# Side-chain replacements in a minibinder against the DsbD N-terminal domain

The target is a Gemmatimonadota bacterium protein containing the N-terminal domain of the thiol:disulfide interchange protein DsbD: MRLMTLFVAGLSLACGEPLSPRDVAGAYALQRVAGNSLPTIQYANGYVVVRVFAETLSFTPDGRGEDVTVQQNETVTGGLVTGPERSETAFGFRVVQGRIEIAFDCPPGADCVAPPHIVARSTPNGLEVQYALGARVPQIFARLASPF

The starting binder has 73 residues: DKEERAEMFEAFYQEAKDLFSGGPLTEAEERVLRYLKELRDRALGDISDEEFERVVRDQSQQGKPGPYFVPKP

Predicted complex (target, then binder):
């Protein structure tokens, strides 16, 4: 009962909306996109299909993070264009009214447009993320276990 | 082929236009749109396979809003 008592108290605090970056900190692995297991289509428009093989979002208590993906670009008829390839993208995040707002960094040496709204929210087992571009489908991440 | 490649860059251009719709374009937004339009025109002429693949990779950062970008020289 000791562990269950502490877990219930911790869940009560963690089940509320996050209040700060500390509440989000940790690493999360993509499990499903629109209900599908990986690999699956993560994004498509009329001309390109992006298939995700793996993705990890890592958040630090200071409001920084890293997105590591393994992805493949295809034509709409299934022709391979690039990948699968691993890439890393740094980001900043804030917690605003219980939502996690993520802003990816622009690459060094490029002019870029400020990102549109990317929102994540806490779930009992991790995060749900909705990107603003393309088909905005639910992406379910599970929190990775902390090694102790 | 060249026509398929040009259609892919046209699609990136239209997607960026839709993203930027909401008021007058900023200077950065105008540069992005001009760059994508120029890539479309180059796809019919002299773009290499390597450059095409790089642009597809860069501009297909799904739901990650950045960058729609122009590499600096």
């Amino acid at each position: 009962m000791r562990l269950m008592t502490l877990f219930v108290a911790g869940l009560s605090l963690a089940c509320g909306e996050p209040l700060s970056p500390r509440d989000v900190a940790g690493a999360y692995a993509l499990q499903r996109v629109a209900g599908n297991s990986l690999p699956t289509i993560q994004y498509a428009n009329g001309y390109v299909v992006v298939r995700v093989f793996a993705e990890t979002l890592s958040f630090t208590p200071d409001g920084r993070g890293e997105d590591v993906t393994v992805q493949q670009n295809e034509t709409v008829t299934g022709g391979l264009v690039t990948g699968p390839e691993r890439s890393e993208t740094a980001f900043g995040f804030r917690v605003v009214q219980g939502r996690i707002e993520i802003a990816f960094d622009c690459p060094p040496g490029a002019d870029c447009v400020a990102p549109p709204h990317i929102v994540a929210r806490s779930t009992p087992n991790g995060l749900e993320v909705q990107y603003a571009l393309g088909a905005r489908v639910p992406q379910i991440f599970a929190r990775l276990a902390s090694p102790f | 082929d060249k026509e398929e490649r040009a259609e892919m860059f046209e699609a990136f251009y239209q997607e960026a236009k839709d993203l930027f719709s909401g008021g007058p374009l900023t200077e950065a937004e105008e540069r992005v749109l001009r760059y994508l339009k120029e890539l479309r025109d180059r796809a019919l002429g002299d773009i290499s396979d390597e450059e095409f693949e790089r642009v597809v990779r860069d501009q297909s950062q799904q739901g990650k809003p950045g960058p729609y970008f122009v590499p600096k020289p």

The site spans a set of target strands and the loops around Tyr47, Val81, Val113 and Leu133. The binder meets it with three helices and a tail that pairs with the target backbone at Gly109, Asp111 and Val113.

All structures and outcomes here are computed, not measured. Each candidate is compared with the reference, meaning the best design so far.

## Glu29Pro + Lys72Gly

The predicted call on Glu29Pro + Lys72Gly is worse. Binder Glu29 rests on target Val113, while Lys72 lies along target Gly109 to Asp111. The candidate has no reliable pose. Proline may disturb helix 2, or glycine may loosen the tail.

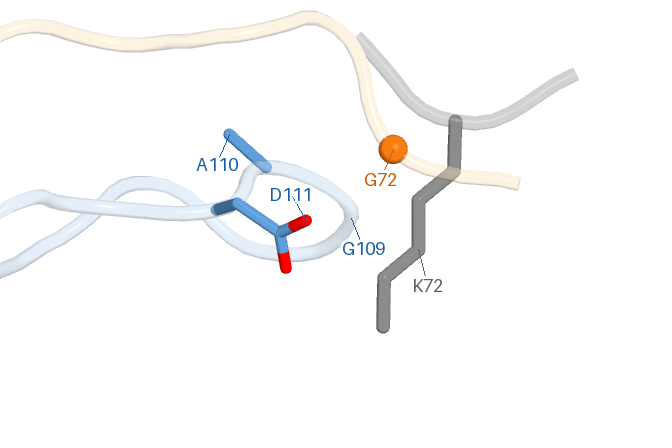
Lys72Gly beside target Gly109, Ala110 and Asp111, with the old side chain gray, the new orange and the target blue. Each close-up shows one of several predicted models, with close polar atoms joined by dashes; the description keeps to bonds found in a majority of the models.

## Glu7Lys + Pro65Leu

Carrying Glu7Lys + Pro65Leu, the binder is predicted to bind more strongly and becomes the reference. Position 7 stays against target Tyr47. Pro65 only grazes the target, whereas Leu65 packs against its Phe104. That hydrophobic contact plausibly helps, although binder Ser60 and Gln61 also gain hydrogen bonds.

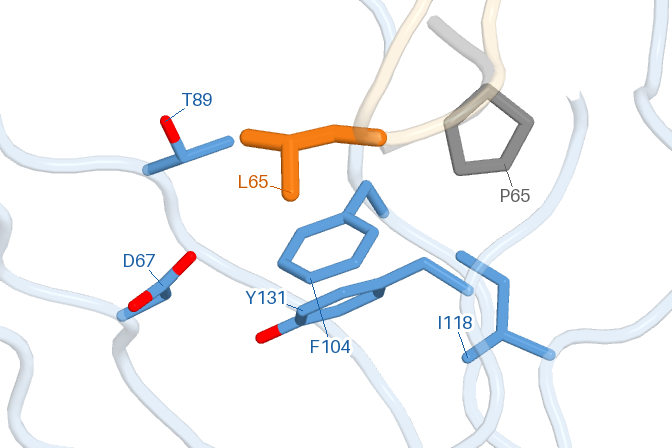
Pro65Leu near target Phe104, Ile118 and Tyr131, with the old binder laid onto the new pose.

## Val56Tyr + Val70Met

All told, the Val56Tyr + Val70Met variant is expected to bind more weakly. Val56 in helix 3 sits against target Asn73 and Val81, and Val70 pairs backbones with target Asp111. No dependable pose emerges. Tyrosine may be too large, or methionine may support the strand less well than β-branched valine.

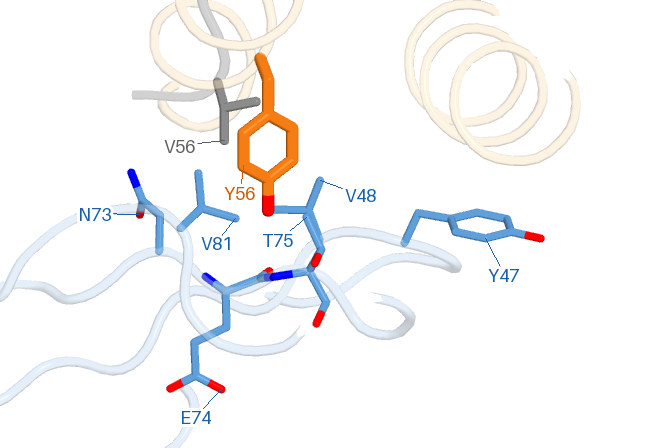
Val56Tyr near target Val48, Asn73 and Val81.

## Ala28Leu + Ser60Ala

Ala28Leu + Ser60Ala gets a predicted call of better, and both are kept. In helix 2, Leu28 covers target Asp111, Cys112 and Val113, a stretch alanine hardly reaches. Ala60 gives up serine's hydrogen bond to target Asn73. The added packing may outweigh that loss.

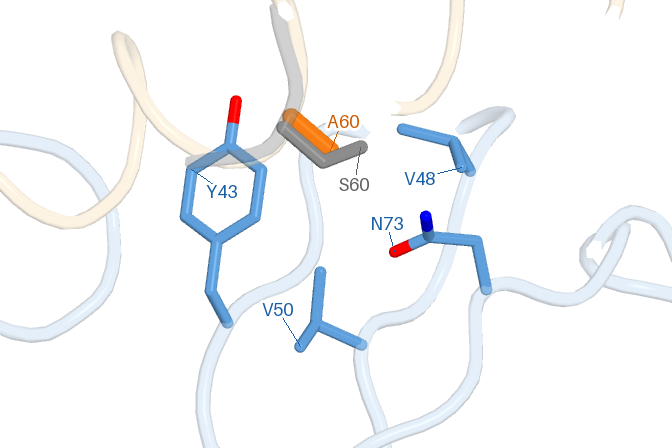
Ser60Ala near target Tyr43, Val48, Val50 and Asn73.

## Lys7Asn + Met8Phe + Glu15Leu

With Lys7Asn + Met8Phe + Glu15Leu, the modelled interaction is far weaker than the reference's. The original helix 1 residues engage the target together: Lys7 and Met8 at its Tyr47, and Glu15 through a hydrogen bond to its Tyr43. A rigid ring at position 8 might crowd this face, but without a trustworthy pose the cause stays open.

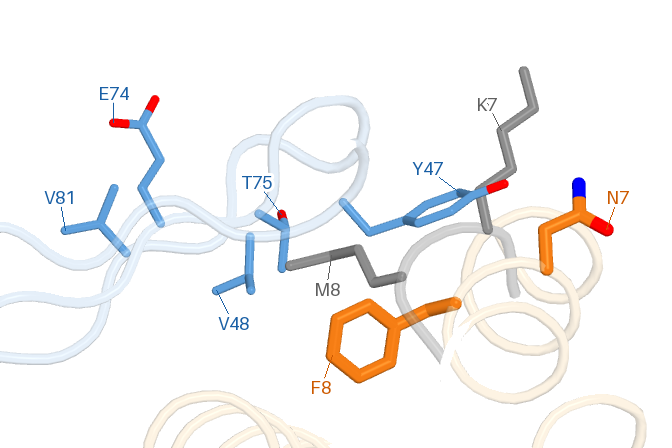
Met8Phe and Lys7Asn near target Tyr47, Val48 and Thr75.

## Glu4Met + Leu65Val

Overall, Glu4Met + Leu65Val is predicted to bind no differently, so the reference stands. Glu4 only brushes the target here, and Met4 makes no lasting contact. Val65 keeps leucine's contacts with target Phe104 and Tyr131 and adds Ile118, suggesting that either aliphatic side chain fits.

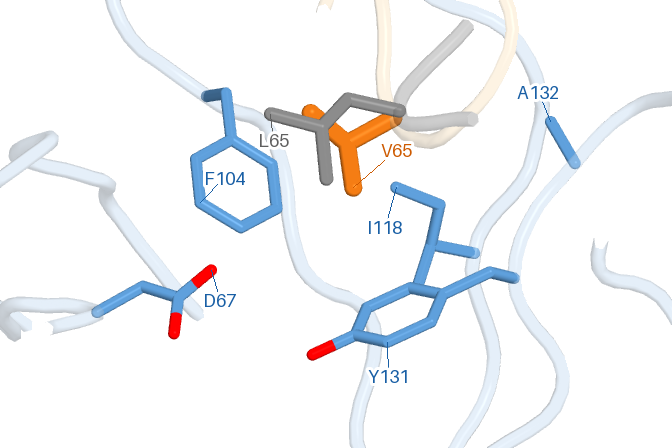
Leu65Val beside target Phe104, Ile118 and Tyr131.

## Lys7Tyr + Phe12Tyr + Tyr68Met

For Lys7Tyr + Phe12Tyr + Tyr68Met, the computed call is far worse. In the reference, Lys7 meets target Tyr47, Phe12 meets target Asn45 and Val48, and Tyr68 lies on target Leu133 while pairing backbones with Val113. The candidate's placement is uncertain. Burying a hydroxyl at 12 or losing the ring at 68 could each be costly.

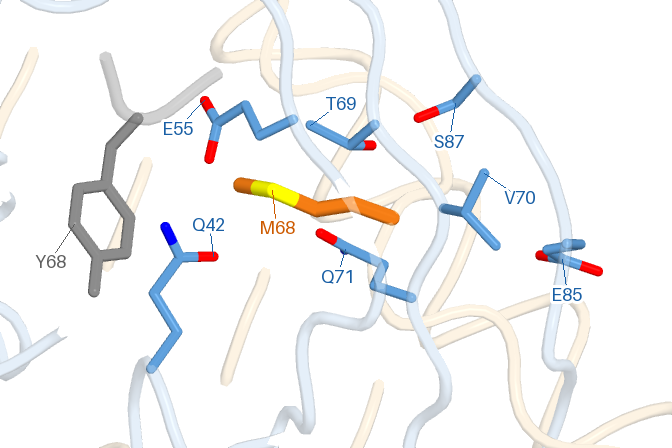
Tyr68Met with target Gln42, Glu55, Thr69 and Gln71, the variant laid onto the earlier design's pose.

## Met8Ala + Gln61Tyr + Pro67Gln

Carrying Met8Ala + Gln61Tyr + Pro67Gln, the binder forms a stronger predicted interaction and takes over as the reference. Tyr61 keeps the hydrogen bond to target Thr89, packs against it and adds a bond to target Asp67. Gln67 bonds to the backbone of target Phe104 and Asp105, using an amide that proline lacks. Ala8 retains only target Tyr47, to which binder Glu4 now hydrogen-bonds. Any of these could contribute.

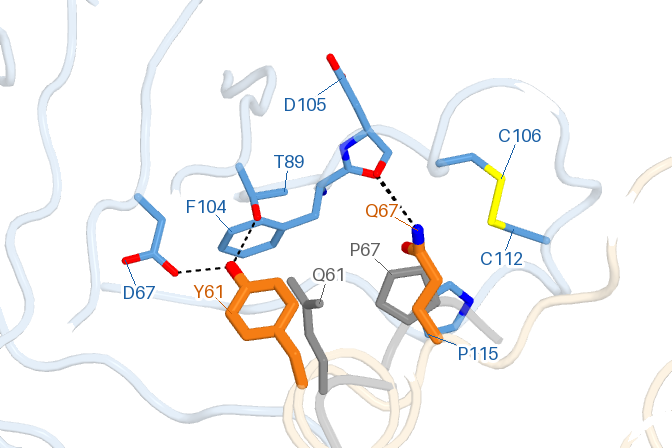
Pro67Gln and Gln61Tyr near target Asp67, Thr89, Phe104 and Asp105.

## Glu29Gln + Asp58Glu

On balance, Glu29Gln + Asp58Glu is expected to bind more strongly, and both carry forward. Gln29 touches target Val113 as glutamate does, Glu58 just reaches target Pro107, and binder Gln67 loses its bonds to the target backbone in this model. The contacts do not explain the gain.

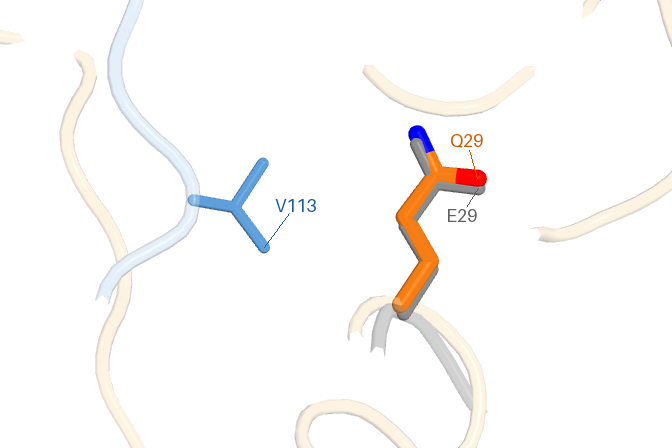
Glu29Gln beside target Val113.

## Glu4Lys + Leu65Asn

The prediction for Glu4Lys + Leu65Asn is worse. Lys4 loses glutamate's hydrogen bonds to target Tyr47. Asn65 keeps target Phe104 but lets go of Ile118 and Tyr131, as might be expected of a polar amide in a hydrophobic patch.

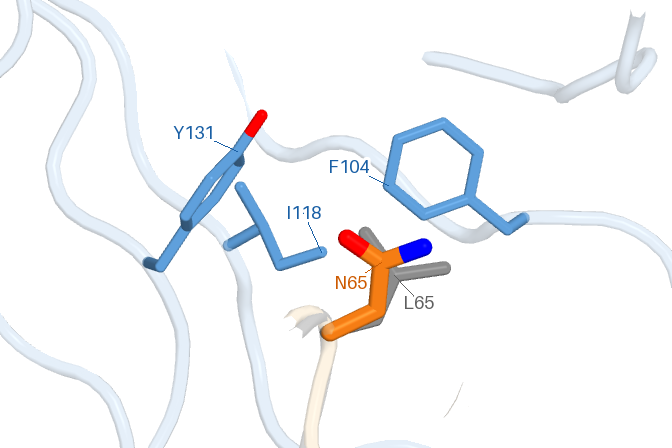
Leu65Asn near target Phe104, Ile118 and Tyr131.

## Ala11Leu + Leu65Trp

With Ala11Leu + Leu65Trp, predicted binding is far weaker than the reference's. Ala11 fits against target Gly46 and Tyr47, while Leu11 only skims Gly46. Trp65 keeps leucine's partners, but binder Glu4, Glu15 and Val56 lose packing. Extra bulk at either position may shift the binder.

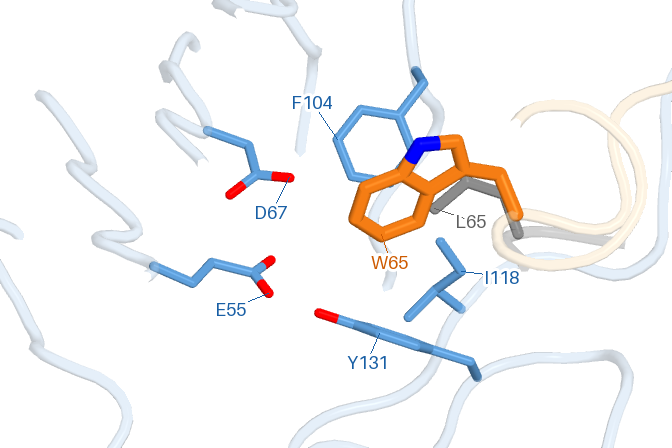
Leu65Trp beside target Phe104, Ile118 and Tyr131.

## Glu15Val + Gly63Glu

All told, the Glu15Val + Gly63Glu variant binds more strongly in the prediction and becomes the reference. Val15 rests on target Asn45, giving up the hydrogen bond to target Tyr43. Glu63 bonds to both from helix 3, where glycine has little contact, and binder Tyr61 packs more widely. Glu63 appears to take over the polar job, which the earlier Leu15 candidate leaves without such a substitute.

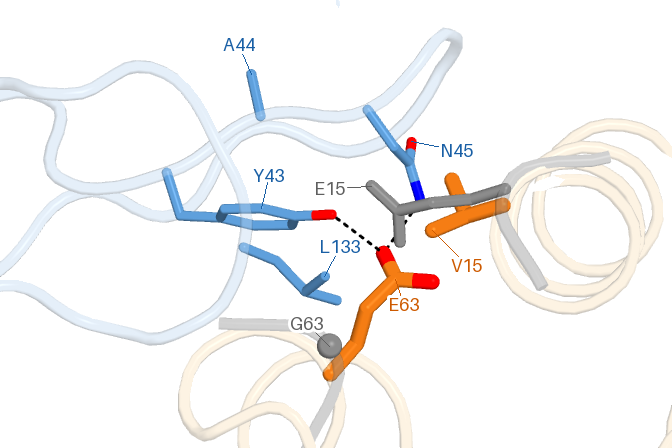
Glu15Val and Gly63Glu beside target Tyr43 and Asn45.

## Arg57Lys + Gln62Leu

Arg57Lys + Gln62Leu draws a computed call of worse. Lys57 preserves the salt bridge to target Glu85, but Leu62 largely leaves target Pro107, and binder Tyr61 loses target Gln71 and Ser87. The cost may lie in how helix 3 sits.

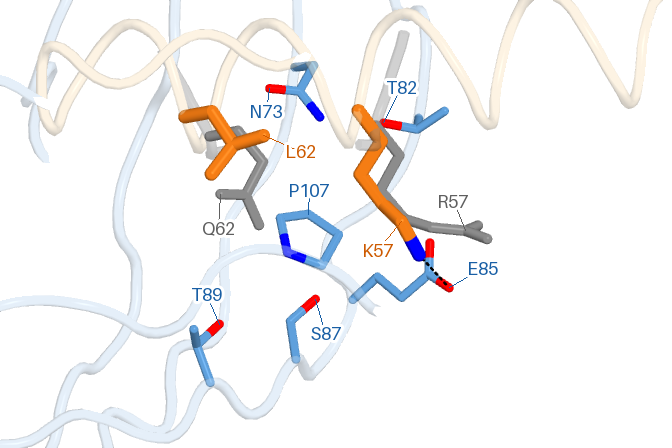
Arg57Lys and Gln62Leu near target Glu85, Ser87 and Pro107.

## Leu19Ile + Ala60Val + Lys64Arg

Carrying Leu19Ile + Ala60Val + Lys64Arg, the binder has a far weaker modelled interaction. Ile19 still meets target Leu133, and Val60 gains packing against target Val48 and Val50. Arg64, however, loses lysine's hydrogen bonds to target Gln42, Thr69 and Gln71 and its salt bridge to Glu55. The broad guanidinium may not fit where a compact ammonium does, though Val60 could also displace the helix.

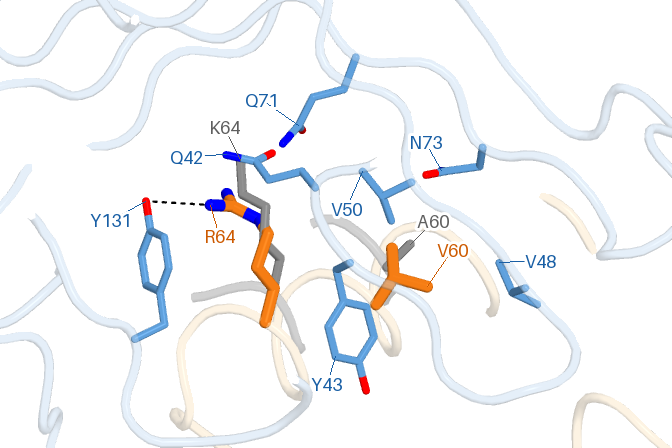
Lys64Arg and Ala60Val near target Gln42, Val48, Val50 and Gln71.

## Val15Lys + Gln29Leu + Gln62Phe

Altogether, Val15Lys + Gln29Leu + Gln62Phe is predicted to bind far more weakly. Lys15 makes only glancing contact with target Asn45, Leu29 stays on target Val113, and Phe62 adds target Thr89 to Pro107. Binder Glu4 loses a hydrogen bond and Tyr61 loses target Gln71, so the new ring's packing may come at the expense of other contacts.

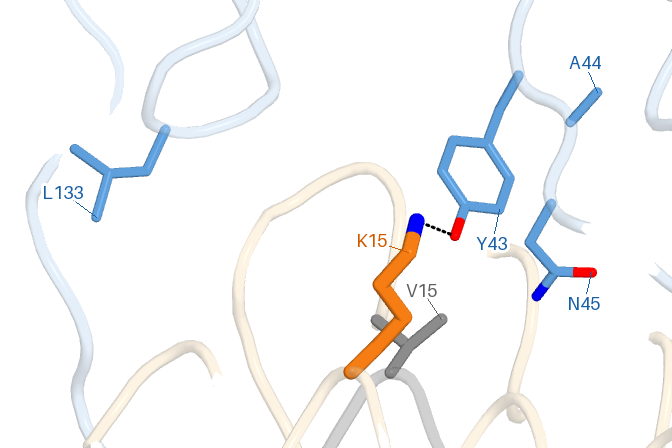
Val15Lys near target Tyr43, Ala44 and Asn45.

## Ala8Leu + Val32Leu + Gln62Ala

The predicted call on Ala8Leu + Val32Leu + Gln62Ala is worse. Leu32 gains packing against target Val113, but Ala62 loses target Pro107. Leu8 sits less closely on target Tyr47 than alanine, and binder Glu4 loses a hydrogen bond there, hinting that a small residue lets helix 1 approach.

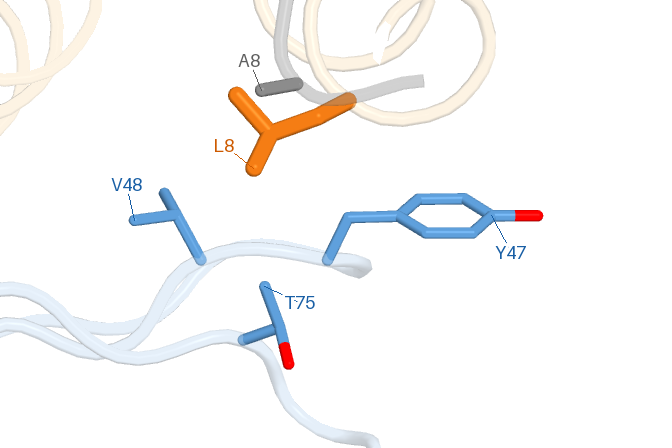
Ala8Leu near target Tyr47, Val48 and Thr75.

## The final design

The best design is the Glu15Val + Gly63Glu candidate, which also inherits Glu7Lys, Met8Ala, Ala28Leu, Glu29Gln, Asp58Glu, Ser60Ala, Gln61Tyr, Pro65Leu and Pro67Gln. It is predicted to bind far better than the start, with a confidently modelled interface.

Its sequence is: DKEERAKAFEAFYQVAKDLFSGGPLTELQERVLRYLKELRDRALGDISDEEFERVVREQAYQEKLGQYFVPKP

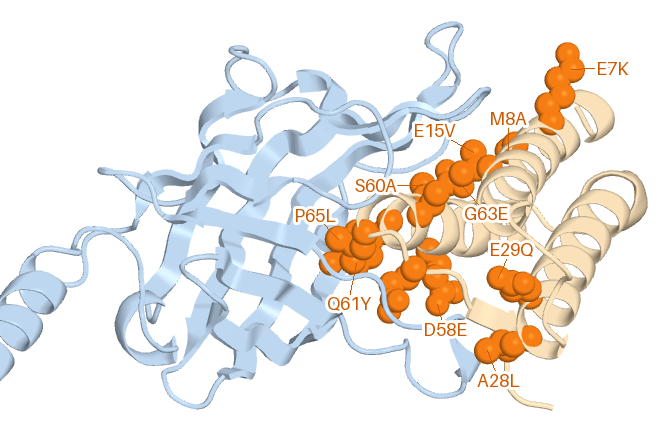
The final complex, with the target pale blue, the binder pale orange and side chains that differ from the start as orange spheres.

## What this target wants from a binder

Every candidate combines replacements, so individual preferences are inferences. On helix 3, the predictions favor Tyr61 across target Asp67 and Thr89, Glu63 at target Tyr43 and Asn45, and Lys64 in the polar cluster around target Glu55. Position 65 suits leucine or valine against target Phe104 and Tyr131. Gln62 is worth keeping, as every candidate replacing it fares worse.

On helix 1, they favor Glu4 bonded to target Tyr47, with alanines at 8 and 11 alongside, and Val15 when Glu63 is present. The target's Asp111 to Val113 stretch takes Leu28 and backbone pairing from the tail, where Gln67 can also bond to nearby target backbone.

The predictions argue against bulk at binder positions 8, 11 and 56, proline at 29, arginine at 64, and asparagine or tryptophan at 65. Added packing is a poor trade when the surrounding hydrogen bonds are lost.